# Nanobody mutations against a bacterial ABM domain-containing protein

Target, a bacterial ABM domain-containing protein: MNMTTLLYAEIRLKADMKDEFLDLVNSPEGFPITKSKPGFISAETAISTDESGQNTFHLWEKWEKMEDFENYMQDPNRNPECEFMQKWGSTMDGPPKMIFPELLDL

Starting nanobody, numbered sequentially along its chain: QVQLQESGGGLVQAGGSLRLSCAASGNVKSVKVRGWYRQAPGKERELVASINSRGLTDYADSVKGRFTISRDNAKNTVYLQMNSLKPEDTAVYYCAAGFDLYNGPGYRDEDDYAYWGQGTQVTVSS

Predicted starting complex, target first:
Amino acid sequence: MNMTTLLYAEIRLKADMKDEFLDLVNSPEGFPITKSKPGFISAETAISTDESGQNTFHLWEKWEKMEDFENYMQDPNRNPECEFMQKWGSTMDGPPKMIFPELLDL
Amino acid sequence: QVQLQESGGGLVQAGGSLRLSCAASGNVKSVKVRGWYRQAPGKERELVASINSRGLTDYADSVKGRFTISRDNAKNTVYLQMNSLKPEDTAVYYCAAGFDLYNGPGYRDEDDYAYWGQGTQVTVSS
């Protein structure tokens, strides 16, 4: 029995890059690709801003199983060297946090 | 799923060298960053070295100049060349693999690696 896979990602943004980051997420190579992948269930997204004014993008994704997420990460539009990923990465202030917490039924 | 298997550990005298290998199998193309961690008895697991899909490397200060991480993409294997070994390098060495949307410099927390090997013992005698 495969368990629903939960991803939590946390992406710190470079100063003044919030709108460009979100434009890329909303572009055809961004979130629409993610939502088209077999096994994608849902996502919740949010922005927080700290006292220094730094924005952080928060993402919770659910996938039917870990293999579906692994296959998604092999999409050519998610190759780290592709033009989209280079642009998207340029808006980030360092490596994202990417963890797979245990999904609880409380 | 991705499975990782370390090899190459053993007993070596101080000043000697060892090369560790970490072979990956399963859905290996999904992972982009690979790393080596170590845990000495009674201590927390700590980063030794990491390498991303562009070949960018990071090292713990304690091993810089002595250890080298490398990869062979055709064999889905990463290596840790350990030279000038010291008794304080004695530990179980674990390899790890993770996802990477950034592909730039910077260390990842060990919690960000999704897959781990079972470890290989390295013992450095004085």
């Amino acid at each position: 029995m495969n368990m629903t896979t939960l991803l939590y990602a946390e992406i710190r943004l470079k100063a003044d890059m919030k709108d460009e980051f979100l434009d890329l997420v909303n572009s055809p190579e961004g979130f629409p690709i993610t939502k088209s992948k077999p096994g994608f269930i849902s996502a919740e997204t949010a922005i927080s801003t700290d006292e220094s004014g730094q924005n952080t993008f928060h993402l919770w994704e659910k996938w039917e199983k870990m293999e579906d997420f692994e296959n998604y990460m092999q999409d050519p539009n998610r190759n780290p060297e592709c033009e989209f990923m280079q642009k998207w990465g340029s808006t980030m202030d360092g490596p994202p946090k990417m963890i797979f917490p245990e999904l609880l039924d409380l | 799923q991705v499975q990782l298997q370390e090899s190459g550990g053993g007993l070596v005298q101080a000043g000697g060298s060892l090369r560790l290998s970490c072979a990956a199998s399963g859905n290996v193309k999904s992972v982009k960053v690979r790393g080596w961690y170590r845990q000495a008895p009674g201590k927390e697991r700590e980063l030794v070295a990491s390498i991303n899909s562009r070949g960018l490397t990071d090292y713990a200060d304690s091993v810089k100049g002595r250890f080298t991480i490398s990869r062979d993409n055709a064999k889905n294997t990463v290596y840790l060349q350990m030279n000038s070994l010291k008794p304080e390098d004695t530990a179980v060495y674990y390899c790890a693999a993770g996802f990477d949307l950034y592909n730039g410099p910077g260390y990842r927390d060990e919690d960000d690696y999704a897959y781990w090997g079972q470890g290989t013992q390295v013992t450095v005698s004085s």

All structures and outcomes here are computed predictions, not experimental measurements.

## Arg54→Ile and Tyr102→Leu

For the Arg54→Ile, Tyr102→Leu mutant, predicted affinity falls relative to the starting design. In CDR2, isoleucine still touches target Glu81 but cannot form arginine's salt bridge. In CDR3, the Tyr102 ring lies against target Met92, Gly94, Pro95 and Pro96; leucine trades Gly94 for Gly89. Either mutation could be responsible, and neither is kept.

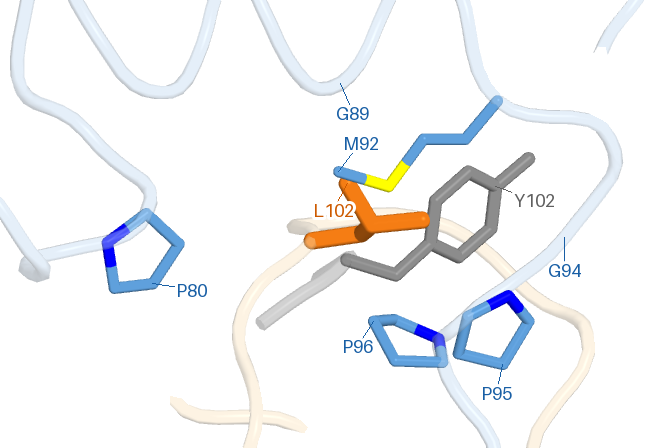
Tyr102→Leu near target Gly89, Met92 and Gly94 to Pro96, with the old side chain gray, the new one orange and target residues blue. Each close-up shows one of several predicted models, with close polar atoms joined by dashes; the text follows the consensus of the predictions, so the two can differ.

## Ser30→Arg, Lys32→Ala and Tyr102→Asn

The complex bearing Ser30→Arg, Lys32→Ala and Tyr102→Asn is predicted to be much looser than the starting one. In CDR1, Arg30 hydrogen-bonds to the target backbone at Met73, Gln74, Asp75 and Arg78, but Ala32 loses target Pro80, and binder Gln1 and Asn27 release target Glu70. Asn102 bonds to the target's Gly94 backbone while leaving Met92. The new polar contacts apparently fail to offset the losses, and all three mutations are dropped.

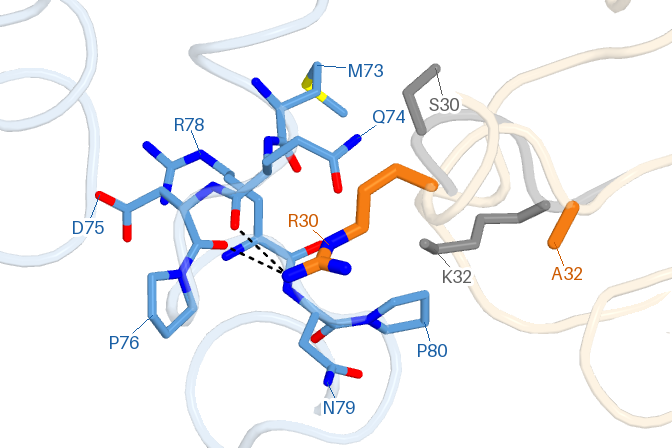
Ser30→Arg and Lys32→Ala beside target Met73 to Pro76 and Arg78 to Pro80, with the old binder laid onto the new pose.

## Arg54→Pro and Tyr102→Ala

With Arg54→Pro and Tyr102→Ala in place, the binder is predicted to fall far short of the starting design. Pro54 only grazes target Glu81, and Ala102 retains just target Pro95 from the patch that tyrosine covers. Losing the ring's broad surface is a plausible cost, though the proline may contribute. The starting design stays.

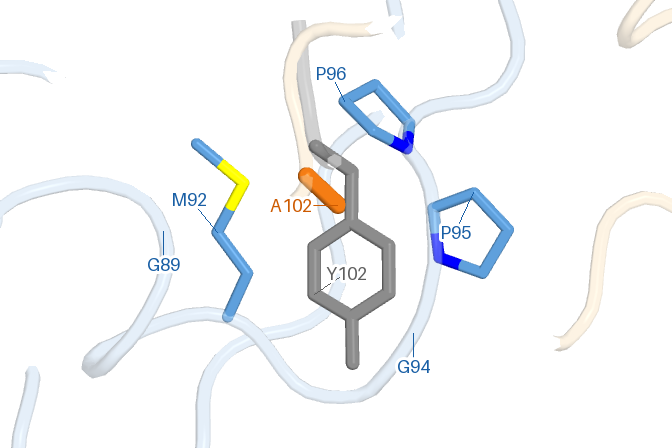
Tyr102→Ala near target Gly89, Met92, Gly94, Pro95 and Pro96.

## Lys29→Leu, Arg54→Gly and Asp112→Gln

Under Lys29→Leu, Arg54→Gly and Asp112→Gln, predicted binding improves over the starting design. Leu29 in CDR1 meets target Gln74 as lysine does, while Gly54 gives up the salt bridge to target Glu81. In CDR3, Gln112 replaces a salt bridge to target Lys97 with packing and a backbone hydrogen bond at target Pro95. Binder Asp100, Leu101 and Tyr107 gain contact with target Pro80, Pro96 and Pro95, respectively. No single mutation can be credited, and all three carry forward.

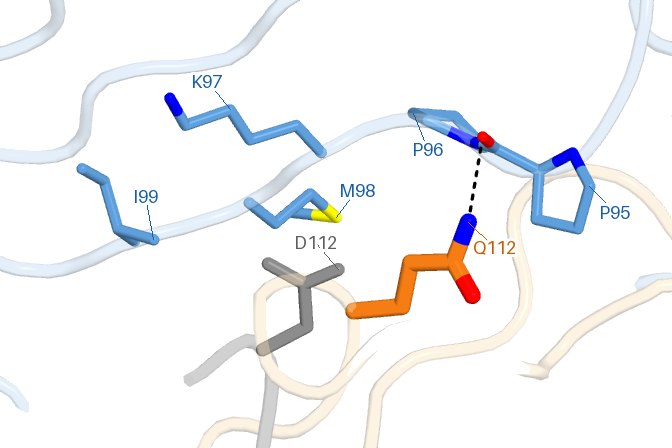
Asp112→Gln beside target Pro95 to Ile99.

## Leu101→Tyr and Gln112→Glu

For the Leu101→Tyr, Gln112→Glu mutant, predicted affinity drops sharply from the best design so far. Binder Leu101 sits among target Met73, Met85, Pro96 and Met98. Tyrosine adds target Trp88, but its bulk and hydroxyl may suit this nonpolar pocket poorly. Glu112 lacks an amide donor and loses the hydrogen bond to target Pro95. Both are discarded.

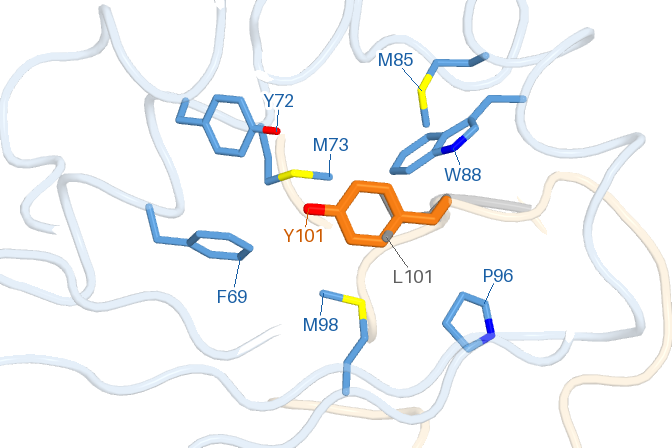
Leu101→Tyr among target Met73, Met85, Trp88, Pro96 and Met98.

## Phe99→Leu

The complex bearing Phe99→Leu is expected to be much looser than with the best design so far. This CDR3 phenylalanine rests against target Met66, Phe69, Met73, Met98 and Phe100. Leucine reaches all but Met66, so hydrophobicity alone seems insufficient: the site probably favors a larger, flat ring. Phe99 stays.

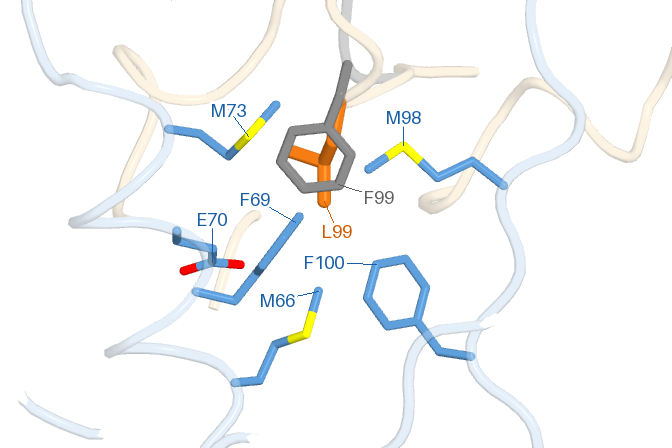
Phe99→Leu among target Met66, Phe69, Met73, Met98 and Phe100.

## Tyr107→Gly

With Tyr107→Gly in place, the binder is predicted to perform far below the best design so far. Tyrosine packs against target Pro95, a favorable pairing of rings that glycine cannot supply. Binder Ser30 and Ser53 also lose target Gln74 and Pro80, perhaps because a more flexible CDR3 seats the nanobody differently. Tyr107 is retained.

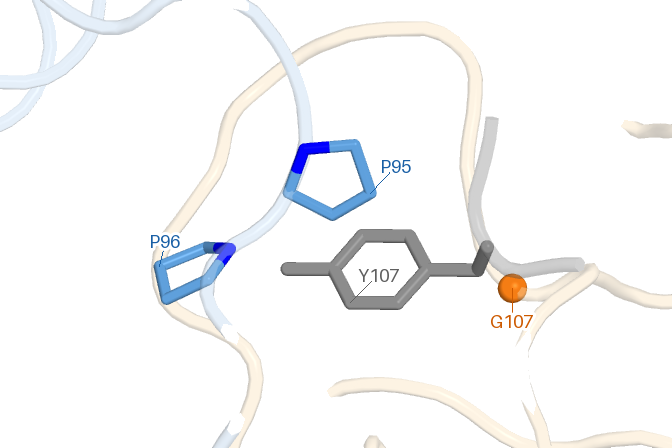
Tyr107→Gly beside target Pro95 and Pro96.

## Gly54→Arg

On making the Gly54→Arg reversion, modelled binding improves over the best design so far. The contacts do not explain this, since both residues scarcely reach target Glu81. Longer-range attraction to that glutamate, or a less flexible CDR2, may help. Arg54 carries forward alongside Leu29 and Gln112.

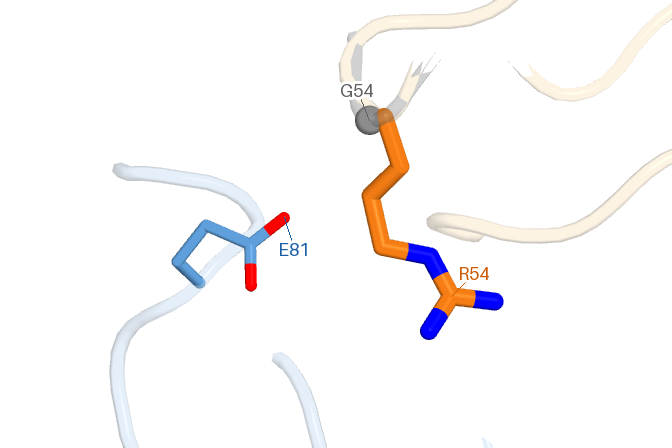
Gly54→Arg near target Glu81.

## Ser53→Ile and Asp100→Arg

For the Ser53→Ile, Asp100→Arg mutant, computed affinity falls steeply from the best design so far. Binder Ser53 in CDR2 and Asp100 in CDR3 both rest on target Pro80, whereas their larger replacements only brush it. Binder Asn103 also loses its hydrogen bond to that proline's backbone. Added bulk may push this target loop away, and neither mutation is kept.

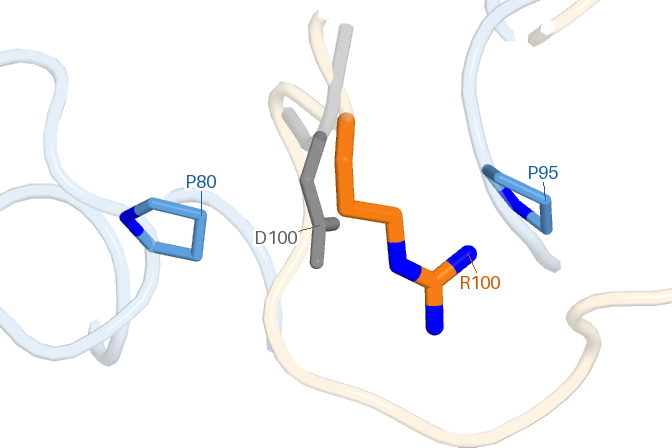
Asp100→Arg with target Pro80 and Pro95.

## Asp100→Ser

The complex bearing Asp100→Ser is predicted to be about as tight as with the best design so far. Serine makes only glancing contact with target Met73, Arg78 and Pro80, while binder Phe99 gains target Glu70. Aspartate's charge therefore seems dispensable when the replacement is small and polar. With no clear gain, Asp100 remains.

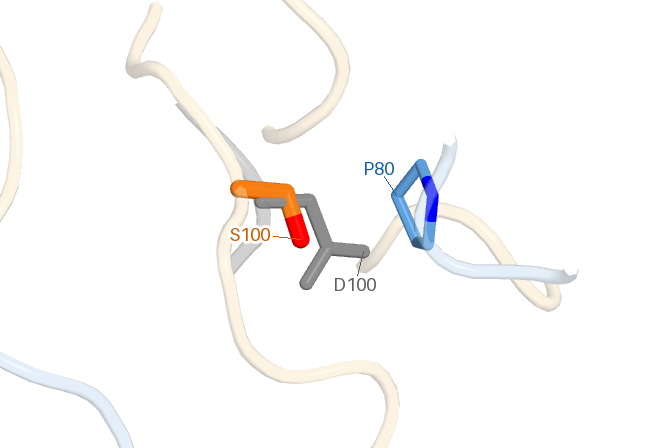
Asp100→Ser near target Pro80.

## Ser53→Trp, Asp100→Trp and Asp111→Ser

With Ser53→Trp, Asp100→Trp and Asp111→Ser in place, the binder is predicted to bind much more weakly than the best design so far. Trp53 stays on target Pro80, but Trp100 moves to target Met85, Trp88, Met92 and Pro96. It may compete with binder Leu101, which loses Met85. In CDR3, Ser111 keeps target Lys97 but loses Ile99 and the backbone pairing with Met98. All three are dropped.

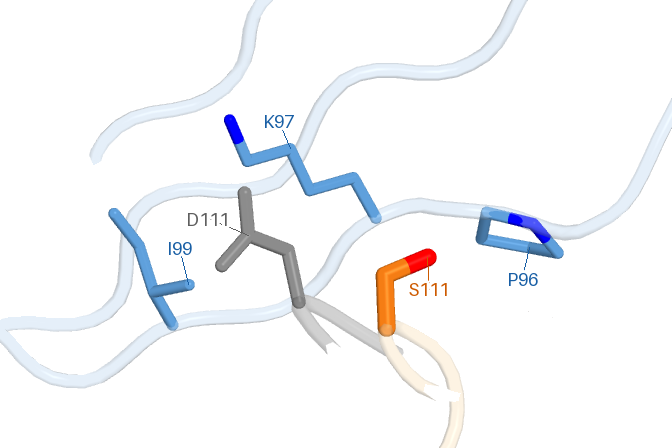
Asp111→Ser beside target Pro96, Lys97 and Ile99.

## Ser30→Asn and Asn103→Gly

Under Ser30→Asn and Asn103→Gly, predicted binding strengthens over the best design so far. Where serine touches target Glu70 and Gln74, Asn30 hydrogen-bonds to the backbone of Met73 and Asp75 and packs against Asn79 and Pro80. Gly103 gives up its hold on target Pro80, and binder Asn27 releases target Glu70, while binder Leu101 gains target Met92. The short amide seems suited to this exposed backbone, though glycine may share the credit. Both carry forward.

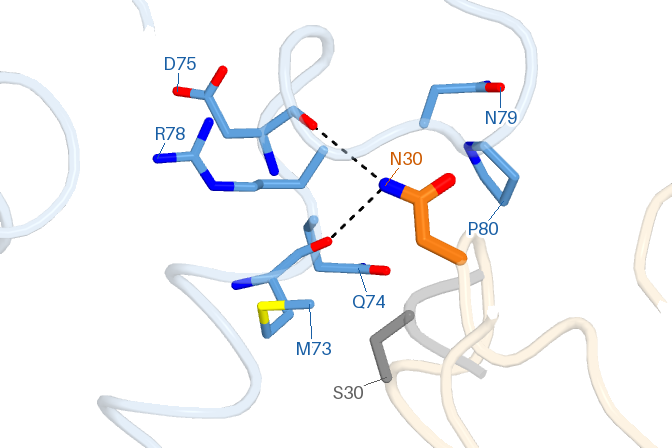
Ser30→Asn near target Met73 to Asp75 and Arg78 to Pro80, with the old binder laid onto the new pose.

## Ser53→Asp, Tyr107→Arg and Gln112→Ile

For the Ser53→Asp, Tyr107→Arg, Gln112→Ile mutant, predicted affinity falls far below the best design so far. Asp53 keeps target Pro80, but Arg107 largely leaves target Pro95, and Ile112 loses both the packing and the hydrogen bond there. The result fits the earlier Tyr107→Gly loss, although the individual effects cannot be separated. None is kept.

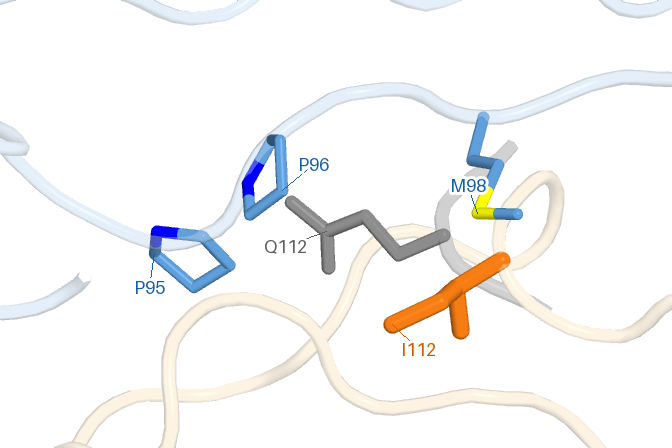
Gln112→Ile near target Pro95, Pro96 and Met98.

## Asn30→Lys

The complex bearing Asn30→Lys is predicted to be looser than with the best design so far. Lysine keeps the backbone hydrogen bonds to target Met73 and Asp75 and also bonds to Gln74 and Asn79. However, both it and binder Lys32 lose target Pro80, and binder Leu101 loses target Met92. A long, charged chain may cost more in flexibility and desolvation than its bonds return. Asn30 stays.

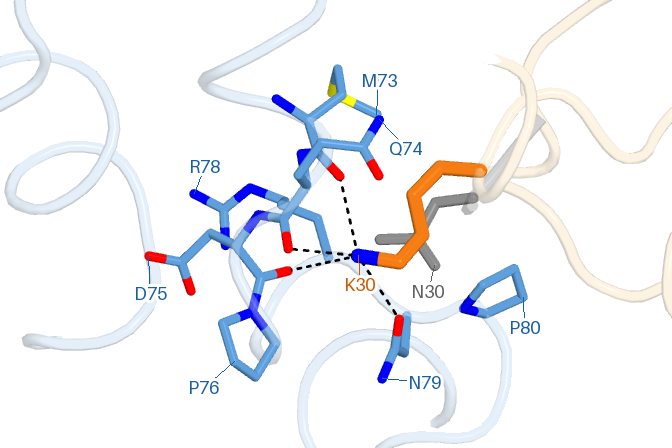
Asn30→Lys beside target Met73 to Pro76 and Arg78 to Pro80.

## Asn30→Ser, Tyr102→Trp and Asp111→Ser

With Asn30→Ser, Tyr102→Trp and Asp111→Ser in place, the binder is expected to trail the best design so far by a wide margin. Ser30 returns to target Glu70 and Gln74, and binder Lys32 and Ser53 lose target Pro80. Trp102 keeps tyrosine's contacts and adds a hydrogen bond to the target's Gly89 backbone; Ser111 preserves aspartate's contacts. The losses center on the Pro80 loop, but no mutation is isolated, and all are discarded.

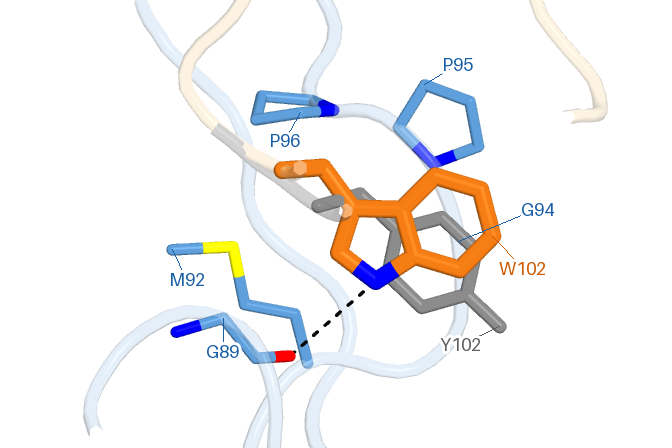
Tyr102→Trp near target Gly89, Met92, Gly94, Pro95 and Pro96.

## Asn30→Leu

Under Asn30→Leu, modelled binding weakens versus the best design so far. Leucine resembles asparagine in size but has no side-chain hydrogen-bond donor, and it rests on target Glu70 and Gln74 instead of engaging the Met73 and Asp75 backbone. Together with the lysine mutant, this suggests a need for both compactness and polarity. Asn30 is retained.

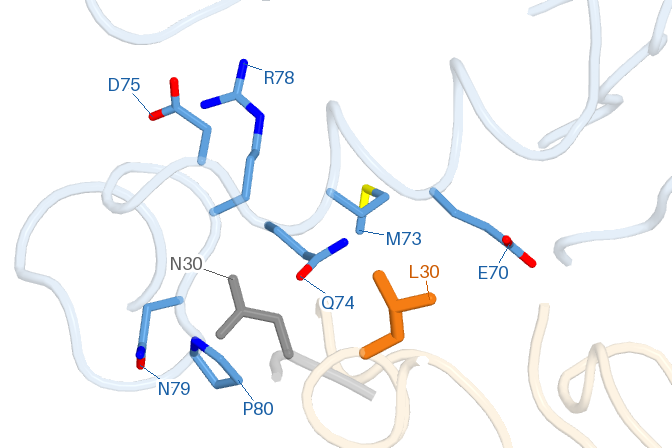
Asn30→Leu near target Glu70, Met73 to Asp75 and Arg78 to Pro80.

## Asp100→Trp and Asp111→Phe

For the Asp100→Trp, Asp111→Phe mutant, predicted affinity drops far below the best design so far. Binder Asp100 normally touches target Pro80, while Asp111 lies against target Lys97 and pairs with the Met98 backbone. The mutant cannot be placed reliably on the target, so its contacts are unknown and crowding by the rings is only a guess. Both aspartates stay.

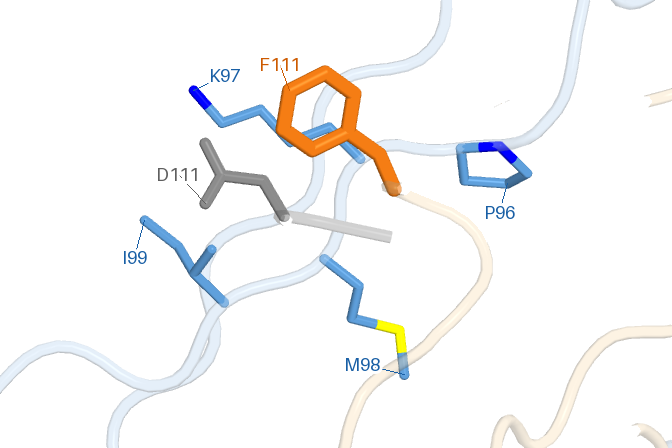
Asp111→Phe with target Pro96 to Ile99.

## Lys32→Arg and Tyr102→Pro

The complex bearing Lys32→Arg and Tyr102→Pro is predicted to be far looser than with the best design so far. Arg32 mostly loses target Pro80, and Pro102 leaves target Gly94 and Pro95 for Met85, Trp88 and Gly89, keeping Met92. Binder Asn30 also loses target Asp75, Asn79 and Pro80. Proline may reshape CDR3, though arginine could also disturb CDR1. Neither is kept.

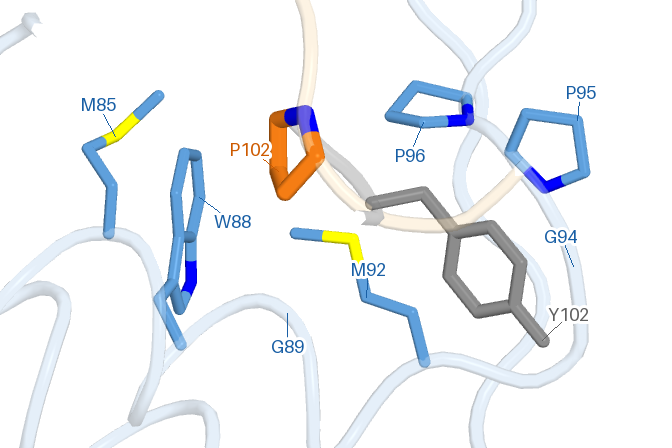
Tyr102→Pro among target Met85, Trp88, Gly89, Met92 and Gly94 to Pro96.

## Tyr113→Pro

With Tyr113→Pro in place, the binder is predicted to fall far behind the best design so far. Tyr113, late in CDR3, only skims target Met98, so the loss of direct contact explains little. Binder Asn30 nevertheless loses its backbone hydrogen bonds to target Met73 and Asp75, suggesting that proline alters the loop and shifts the whole pose. Tyr113 stays.

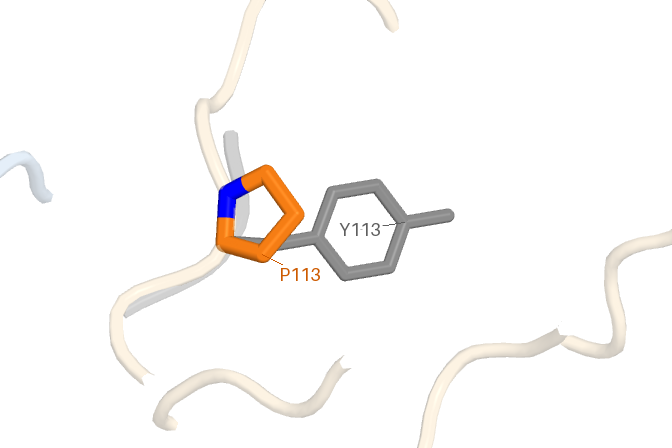
Tyr113→Pro with the old binder laid onto the new pose and no target residue close enough to draw.

## Final design and target preferences

The best design overall carries Lys29→Leu, Ser30→Asn, Asn103→Gly and Asp112→Gln. Its interface is modelled with confidence, and it is predicted to bind much more tightly than the starting nanobody.

Final sequence: QVQLQESGGGLVQAGGSLRLSCAASGNVLNVKVRGWYRQAPGKERELVASINSRGLTDYADSVKGRFTISRDNAKNTVYLQMNSLKPEDTAVYYCAAGFDLYGGPGYRDEDQYAYWGQGTQVTVSS

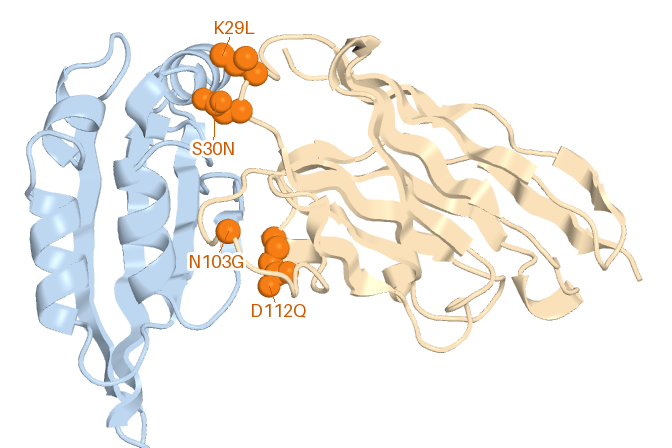
The final complex, with the target pale blue, the binder pale orange and side chains that differ from the start as orange spheres.

The predictions favor a nonpolar CDR3 core: an aromatic ring at binder position 99 against target Phe69, Met73 and Met98, and another at 107 against Pro95. Leu101, in the pocket around target Met85 and Trp88, and Tyr102, over Met92, Gly94 and Pro95, complete this core, although their replacements are tested only in combination.

Around the core, the predictions favor neutral amides that reach target backbone: Asn30 at Met73 and Asp75 and, less certainly, Gln112 at Pro95. Binder Asp111 pairs with the target's Met98 backbone, and Tyr115 hydrogen-bonds to target Glu70. Small polar residues appear to suit binder positions 53 and 100 beside target Pro80, and arginine is preferred to glycine at 54.

The predictions argue against shrinking the rings at binder positions 99 and 107, lysine or leucine at 30, proline at 113 and, more tentatively, bulky side chains at 53 and 100. Added contacts at one position often fail to improve predicted binding when others are lost elsewhere.